# Designing a minibinder against UPF0235 protein H0W84_05565

The target is H0W84_05565, a Bacteroidota protein of the UPF0235 family, and the sequence used may be just one domain of it. The site spans several strands, their neighboring loops and part of a helix, with a mix of charged and hydrophobic side chains.

Target sequence: MKRLDKNTMIPLIVKIKPGAFKDEISVDAEENWIIKIKGKSIDGEANIYLIKFLATEFDLRKSDIVLEKGLTSRFKKINVNIDQARFEKLVEKYKK

The starting binder is an 83-residue helical miniprotein: SEEEEEEEEENLDEEELEERLVFLKQMKRYLLRLRRKVPDNSPSARLYDKMIIRIDIQIEKAKAILARRRARNKKKGKKKQQN

In silico complex, binder last:
């Protein structure tokens, strides 16, 4: 019997805080995502860096993370292709 | 707690609250599209419904904070014009 881990597309709004001392993810009580990154750049290279960071942190492929163009550099919309059980574990892992 | 969440949103300035509100509304529209693509009793449907409820709560809280800030800013603006 093959295990069927059914992934679903989970959209997130993330607030980016550039210029941080280290890369860090946290989730507040409303499940809002705050992502601190060390770099100060908000461009295509920074977006590639963010996708790599998230893929590593979430233990996903980079293709499972789609960063959509944000309205401002402070807030970005991402789509994460992940099964629900794993997503719930990520929320608990990063909750303060 | 809801009090802690309101305090965090009250720490945002008006421009940041407007930006947050725009993204929340866009997210809600996207979640509604995803919701329509899945069966009503599916695990994905339950997840999307939960997320939509949370998004609606966040939208209403942000709108309430903006309304309070705008009422306060109108008072400051009138005083500024008088001076």
């Amino acid at each position: 019997m093959k295990r069927l881990d059914k992934n679903t597309m989970i959209p997130l709004i993330v607030k980016i805080k550039p210029g941080a001392f280290k890369d860090e993810i946290s989730v507040d009580a409303e499940e809002n995502w705050i992502i601190k990154i060390k770099g100060k750049s908000i461009d295509g290279e920074a977006n590639i860096y963010l996708i790599k960071f998230l893929a590593t942190e979430f233990d996903l492929r980079k293709s499972d993370i789609v960063l959509e163009k944000g309205l401002t550099s402070r807030f970005k919309k991402i789509n994460v292709n992940i099964d629900q059980a794993r997503f719930e574990k990520l929320v608990e892992k990063y909750k303060k | 707690s809801e009090e802690e969440e309101e305090e965090e949103e009250e720490n945002l300035d008006e421009e940041e609250l407007e930006e947050r509100l725009v993204f929340l509304k866009q997210m809600k529209r996207y979640l509604l599209r995803l919701r329509r693509k899945v069966p009503d009793n599916s695990p994905s449907a339950r997840l999307y419904d939960k997320m939509i409820i949370r998004i609606d709560i966040q939208i209403e809280k942000a709108k309430a904070i903006l309304a309070r800030r705008r009422a306060r800013n109108k008072k400051k603006g009138k005083k500024k014009q008088q001076n």

All structures and binding effects here come from computer models of the interface, and none is measured. Each design is compared with the working design, meaning the best one so far. That is initially the starting binder, which the models cannot place on the target with confidence.

## The binder's helices and first loop

Glu9Phe, in helix 1, is predicted to weaken affinity. It trades an acid for an aromatic ring, but neither version has a reliable pose, so contacts cannot explain the loss.

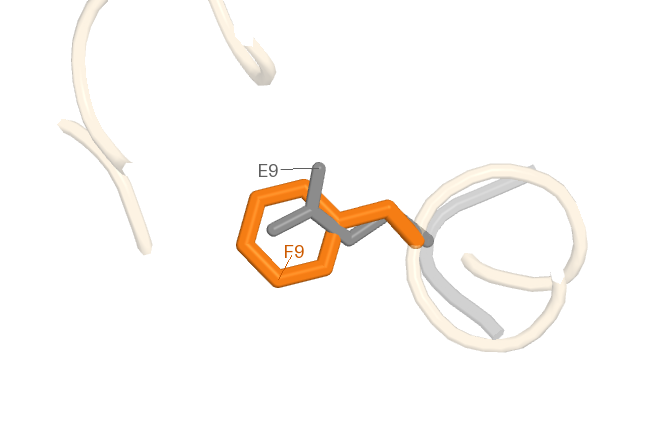
Glu9Phe, with no target residue near enough to draw; close-ups show the old side chain in gray, the new one in orange and target residues in blue. Throughout, dashed lines are the polar contacts of just the one model drawn; the discussion ignores those that don't recur across predictions.

The double mutant Glu19Trp and Arg54Tyr, in helices 2 and 3, should bind less tightly than the working design. Two charges give way to large rings without producing a settled pose, and their effects cannot be separated.

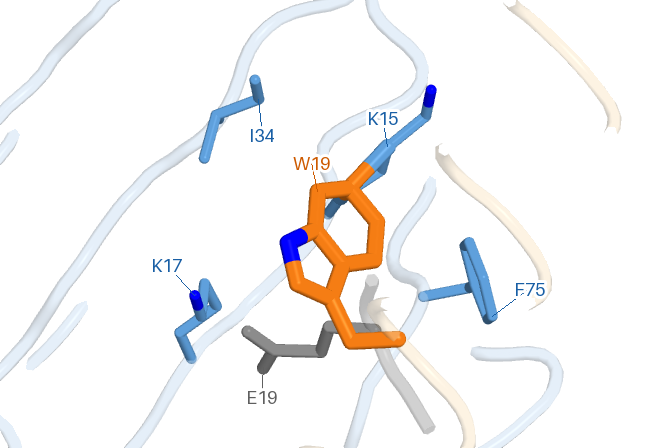
Glu19Trp with target Lys15, Lys17, Ile34 and Phe75.

With Glu19Tyr alone, predicted binding deteriorates. Both designs with a ring at this helix 2 position thus fare worse, although the docking is too uncertain to say why.

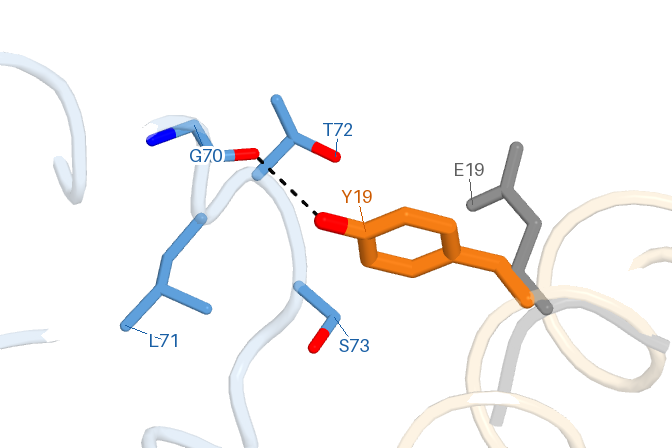
Glu19Tyr with target Gly70, Leu71, Thr72 and Ser73.

Tyr48His, in helix 3, lowers the expected affinity. Histidine offers a smaller, more polar ring, but there are no trustworthy contacts to compare.

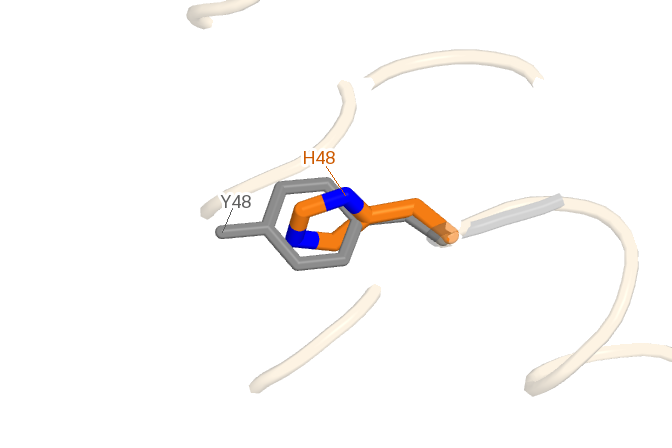
Tyr48His, with no target residue close enough to show.

The Met27Glu mutant should bind less well than the working design. Helix 2 exchanges a flexible hydrophobic side chain for a charge that would be costly to bury. That is only a possible cause, since the pose remains unresolved.

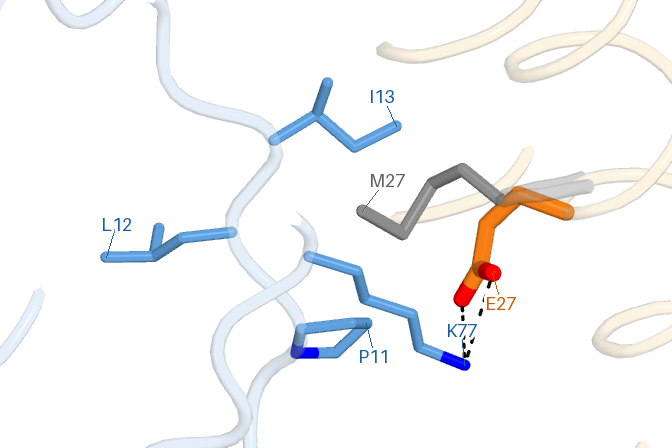
Met27Glu with target Pro11, Leu12, Ile13 and Lys77.

For Leu47Pro, binding probably gets worse. Proline lacks the backbone NH used in helical hydrogen bonds and may distort helix 3, though neither model docks clearly enough to show an effect on the interface.

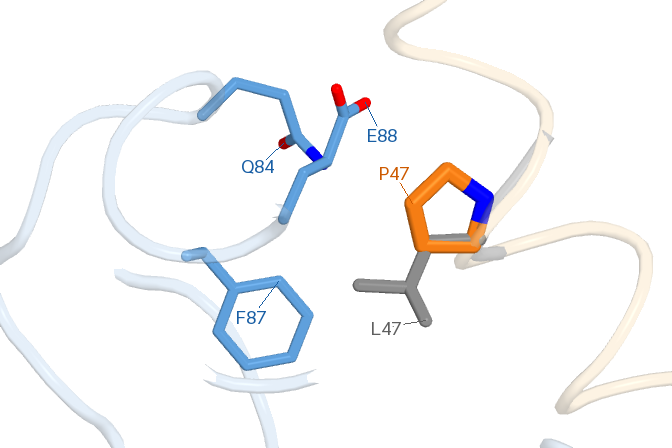
Leu47Pro with target Gln84, Phe87 and Glu88.

Gln58Glu, also in helix 3, reduces the computed affinity. The side chain keeps its shape and gains a negative charge, and the binder still has no definite placement.

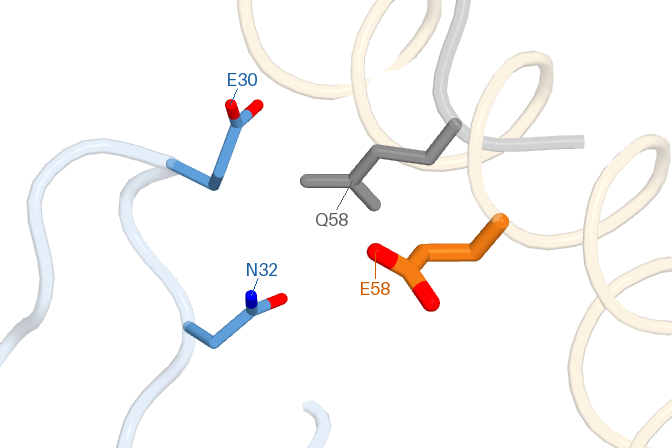
Gln58Glu with target Glu30 and Asn32.

The Phe23Glu mutant, in helix 2, should bind about as well as the working design. Swapping a ring for an acid is a big chemical change, but a tie between two uncertain poses says little about the position.

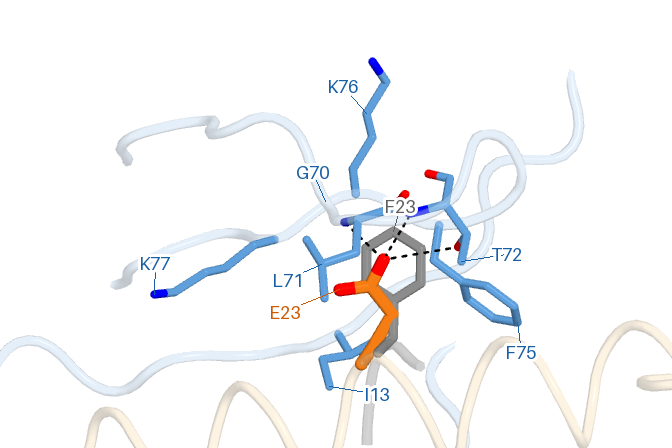
Phe23Glu with target Ile13, Gly70, Leu71, Phe75 and Lys77.

With Leu12Ala, in the loop after helix 1, predicted binding stays about the same. Trimming the leucine has no evident cost, and the docking remains ambiguous.

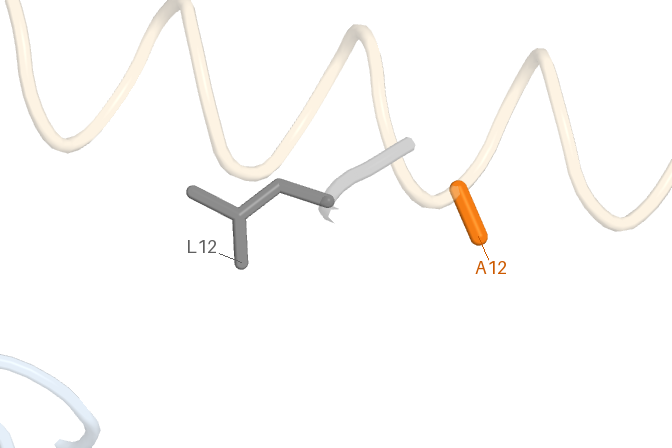
Leu12Ala, with no target residue within drawing range.

Met27Tyr together with Gln58Arg weakens the predicted affinity. Helix 2 gains a ring and helix 3 a positive charge, with no dependable pose and no way to apportion the loss. None of the substitutions so far is kept.

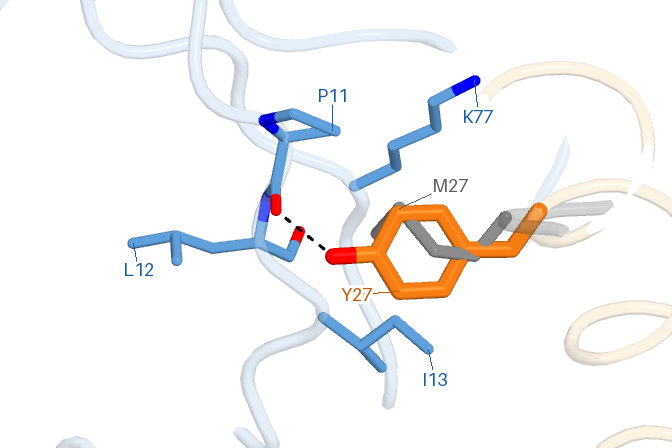
Met27Tyr with target Pro11, Leu12, Ile13 and Lys77.

## Helix 3 and the target's glutamates

The double mutant Val22Asp and Lys50Arg should bind more tightly than the working design, and it takes over that role. The binder now docks confidently. Its Arg50, in helix 3, rests against target Glu31 and forms salt bridges with target Glu31 and Glu88. Its Asp22, in helix 2, has no consistent contact with the target.

Arginine spreads its charge over a broad guanidinium group with several hydrogen-bond donors, which suits a spot between carboxylates. That makes Arg50 the tempting explanation, but neither substitution is tested alone, so the gain belongs to the pair.

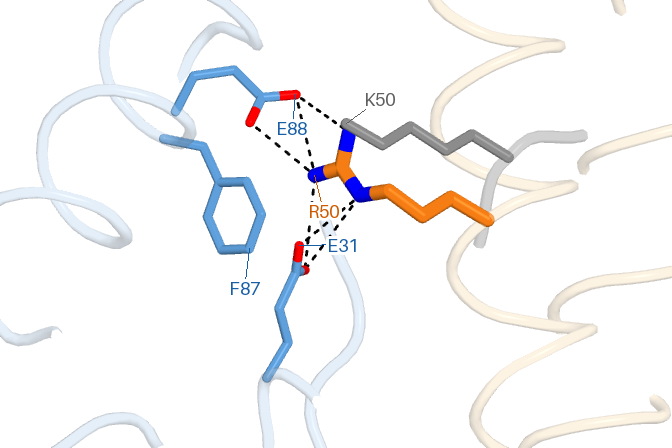
Lys50Arg with target Glu31, Phe87 and Glu88.

When Gln58Glu is made on this new background, binding probably deteriorates. This time there is a contact to examine: the binder's Gln58 hydrogen-bonds to target Glu30. An amide can donate a hydrogen bond to that carboxylate, whereas a charged glutamate cannot and would repel it. The variant loses its confident pose, and the same repulsion might account for the earlier result with this substitution. Gln58 stays.

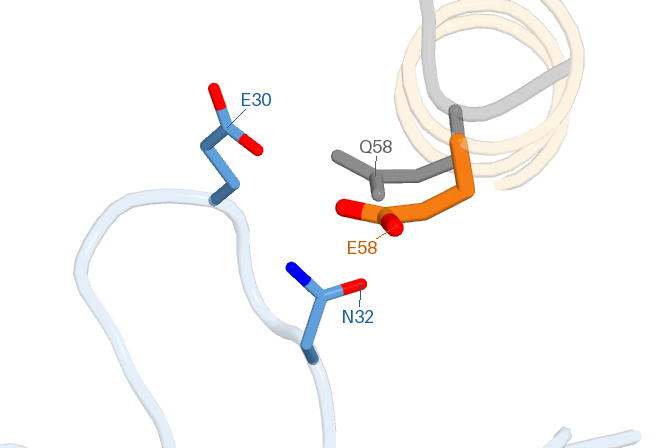
Gln58Glu laid onto the earlier design's pose, with target Glu30 and Asn32.

## Helix 2 and the target's strands

Tyr30Asp improves the predicted affinity by a large margin and joins the working design. The binder's tyrosine lies against target Pro11. Aspartate keeps that contact and adds a salt bridge to target Lys77, which seems to outweigh having the like charge of target Glu68 nearby.

Other contacts rearrange too. Binder Asp22 now pairs with target Lys69, and binder Phe23 leaves target Leu71 for Lys69 and Gly70. Binder Leu47 loses touch with target Ile10, and the backbone of binder Pro43 gives up a hydrogen bond to target Gln84. The gain may therefore reflect a better seating of helix 2, with its acids facing the target's lysines, as well as the local salt bridge.

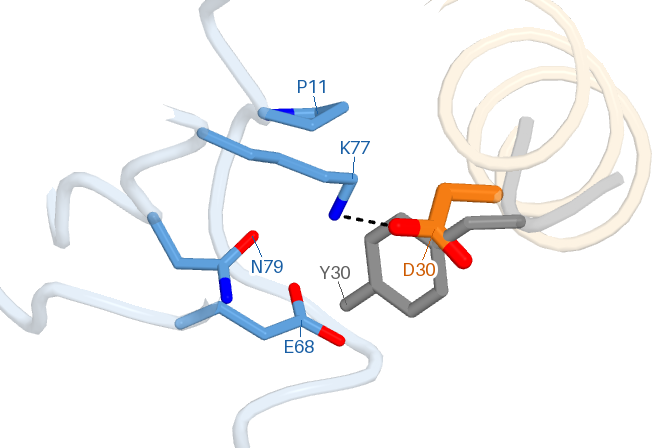
Tyr30Asp with target Pro11, Glu68, Lys77 and Asn79.

The Phe23Lys mutant should bind far less tightly than the working design, and it is dropped. The binder's phenylalanine sits against target Lys69, Gly70, Phe75 and Lys76, while the lysine version no longer docks reliably. A plausible cause is the positive charge placed among target lysines. Glutamate here carried no clear penalty, although that was in a binder without a settled pose.

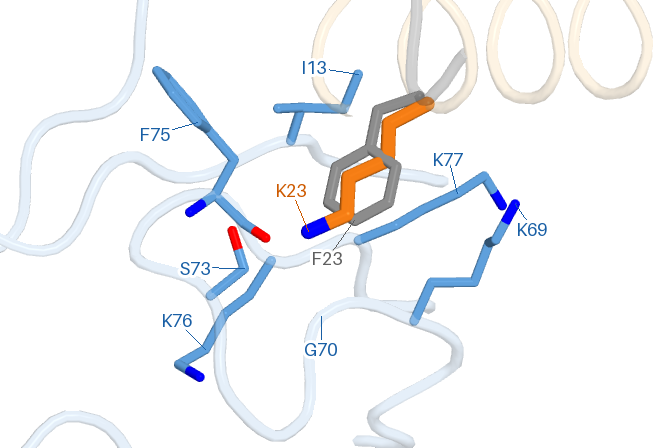
Phe23Lys laid onto the earlier design's pose, with target Ile13, Lys69, Phe75, Lys76 and Lys77.

For Phe23Ala, predicted binding improves, and the alanine is carried forward. It only grazes target Ile13, Lys69 and Lys77, giving up the ring's packing, so the contacts alone do not explain the gain. Perhaps a small side chain lets helix 2 settle more comfortably.

Taken together, the variants at binder position 23 suggest that the ring is dispensable and that lysine's trouble comes from what it adds. A side chain with plenty of contacts is not necessarily helping.

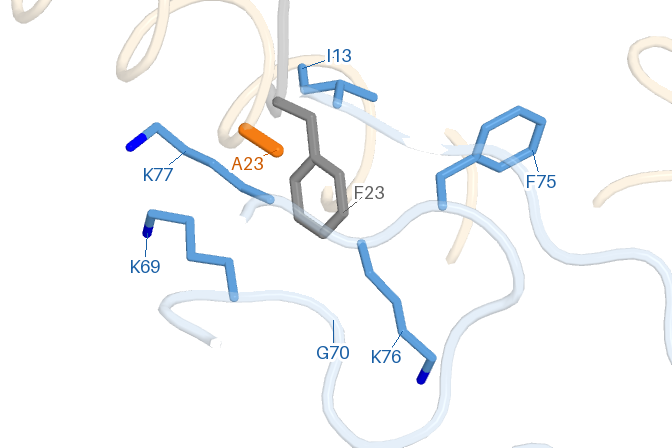
Phe23Ala with target Ile13, Lys69, Gly70, Phe75, Lys76 and Lys77.

## The surfaces around target Phe75 and Phe87

Leu12Tyr raises the expected affinity and becomes part of the working design. From the binder's loop, leucine reaches only target Phe75, whereas tyrosine also lies against target Lys15 and Arg74. A broad ring suits this surface because it can meet both another aromatic group and the long stems of basic side chains.

Polar contacts appear as well. Binder Glu4 forms a salt bridge with target Lys17, and binder Glu16 hydrogen-bonds to target Ser73 and the backbone of target Arg74. The earlier tie with alanine fits the idea that leucine contributes little and tyrosine's extra reach helps, though the backgrounds differ.

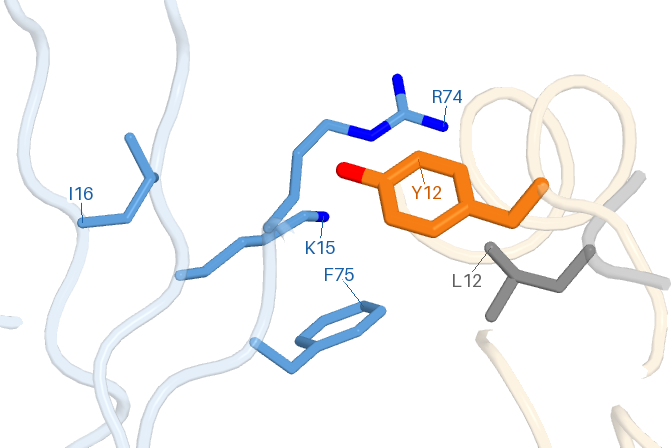
Leu12Tyr with target Lys15, Ile16, Arg74 and Phe75.

The Met51Phe mutant, in helix 3, should bind much more weakly than the working design. Both side chains contact target Ile10 and Phe87, but with phenylalanine the pose shifts. Binder Gln26 and Tyr48 gain hydrogen bonds to target Lys69 and Thr8, respectively, and binder Leu47 regains target Ile10.

Against that, the binder loses the links from its Glu4 to target Lys17, its Tyr12 to target Arg74 and its Glu16 to target Ser73. The likely reading is that methionine bends to fit this hydrophobic spot, while a rigid ring displaces the binder at the expense of distant contacts. Met51 is retained.

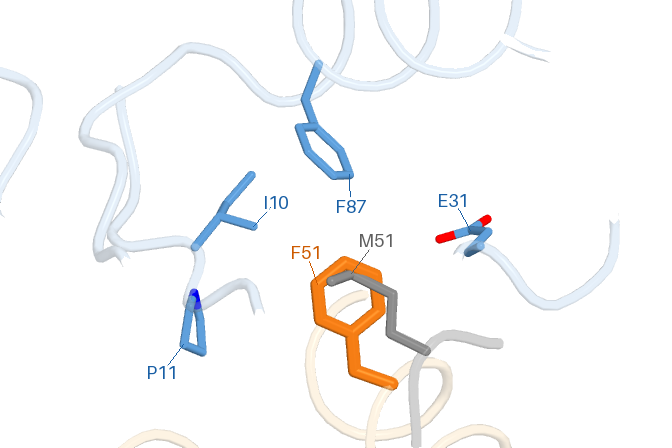
Met51Phe with target Ile10, Pro11, Glu31 and Phe87.

With Arg20Tyr and Arg54Phe together, binding probably stays about the same. In helix 2, binder Arg20 contacts target Phe75, and tyrosine extends this to target Ile13 and Lys15. In helix 3, binder Arg54 only brushes target Ala29 and Glu30, while phenylalanine lies against target Glu30 and Glu31. Binder Lys61 also picks up packing with target Glu30, and binder Glu5 is no longer close to that like charge.

However, binder Glu4 and Glu16 again lose their bonds to target Lys17 and Ser73. Added packing and lost polar contacts may roughly cancel, but the individual effects are unknown. Neither substitution is kept.

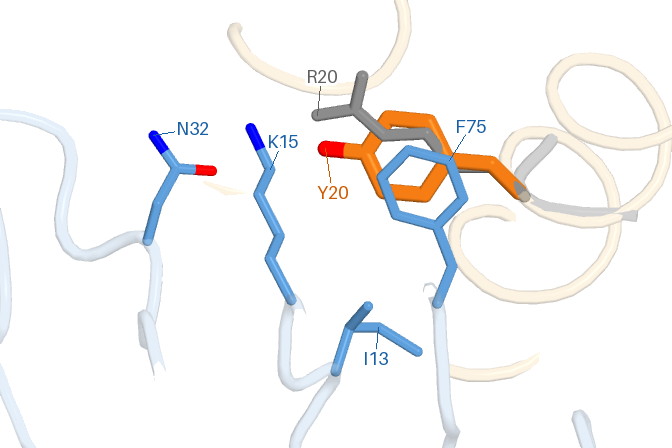
Arg20Tyr with target Ile13, Lys15, Asn32 and Phe75.

## What the target wants from a binder

The best design overall carries Leu12Tyr, Val22Asp, Phe23Ala, Tyr30Asp and Lys50Arg. It has a confidently modelled interface and is predicted to bind far better than the starting binder.

Final sequence: SEEEEEEEEENYDEEELEERLDALKQMKRDLLRLRRKVPDNSPSARLYDRMIIRIDIQIEKAKAILARRRARNKKKGKKKQQN

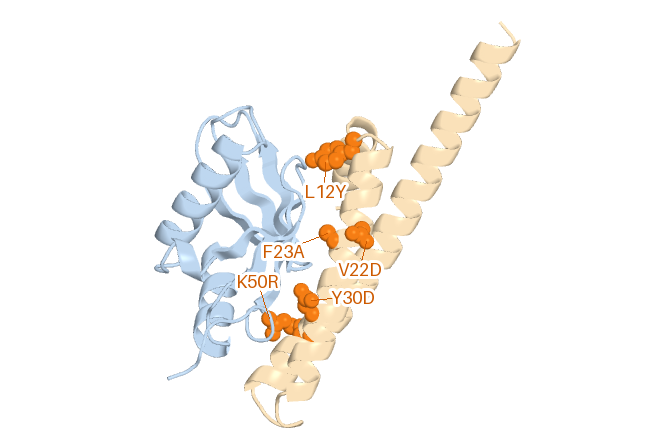
The whole final complex, with the target in pale blue, the binder in pale orange and the side chains that differ from the start as orange spheres.

The predictions favor a hydrophobic center flanked by matched charges. In that center, binder Leu24, Met27, Leu31 and Leu34 cover the target stretch from Thr8 to Ile13, while binder Leu47 and Met51 meet target Phe87. Flexible methionine is preferred to phenylalanine at position 51. The roles of Leu24, Leu31 and Leu34 rest on the model alone, since they are never varied.

On the target's basic side, the models favor an acid at binder position 30 for target Lys77, with Asp22 pairing with target Lys69 and a small neutral residue at 23. Tyrosine suits binder position 12, against target Lys15, Arg74 and Phe75, supported by the binder's Glu4, Glu8 and Glu16. On the acidic side, the favored design offers Arg50 to target Glu31 and Glu88, Lys61 to target Glu30, and the neutral amide of Gln58 to target Asn32.

The clearest things to avoid in the binder, according to the predictions, are lysine at 23, phenylalanine at 51 and glutamate at 58. Less certain evidence, from designs without a settled pose, also counts against glutamate at 27, proline at 47, histidine at 48 and aromatic rings at 9 and 19.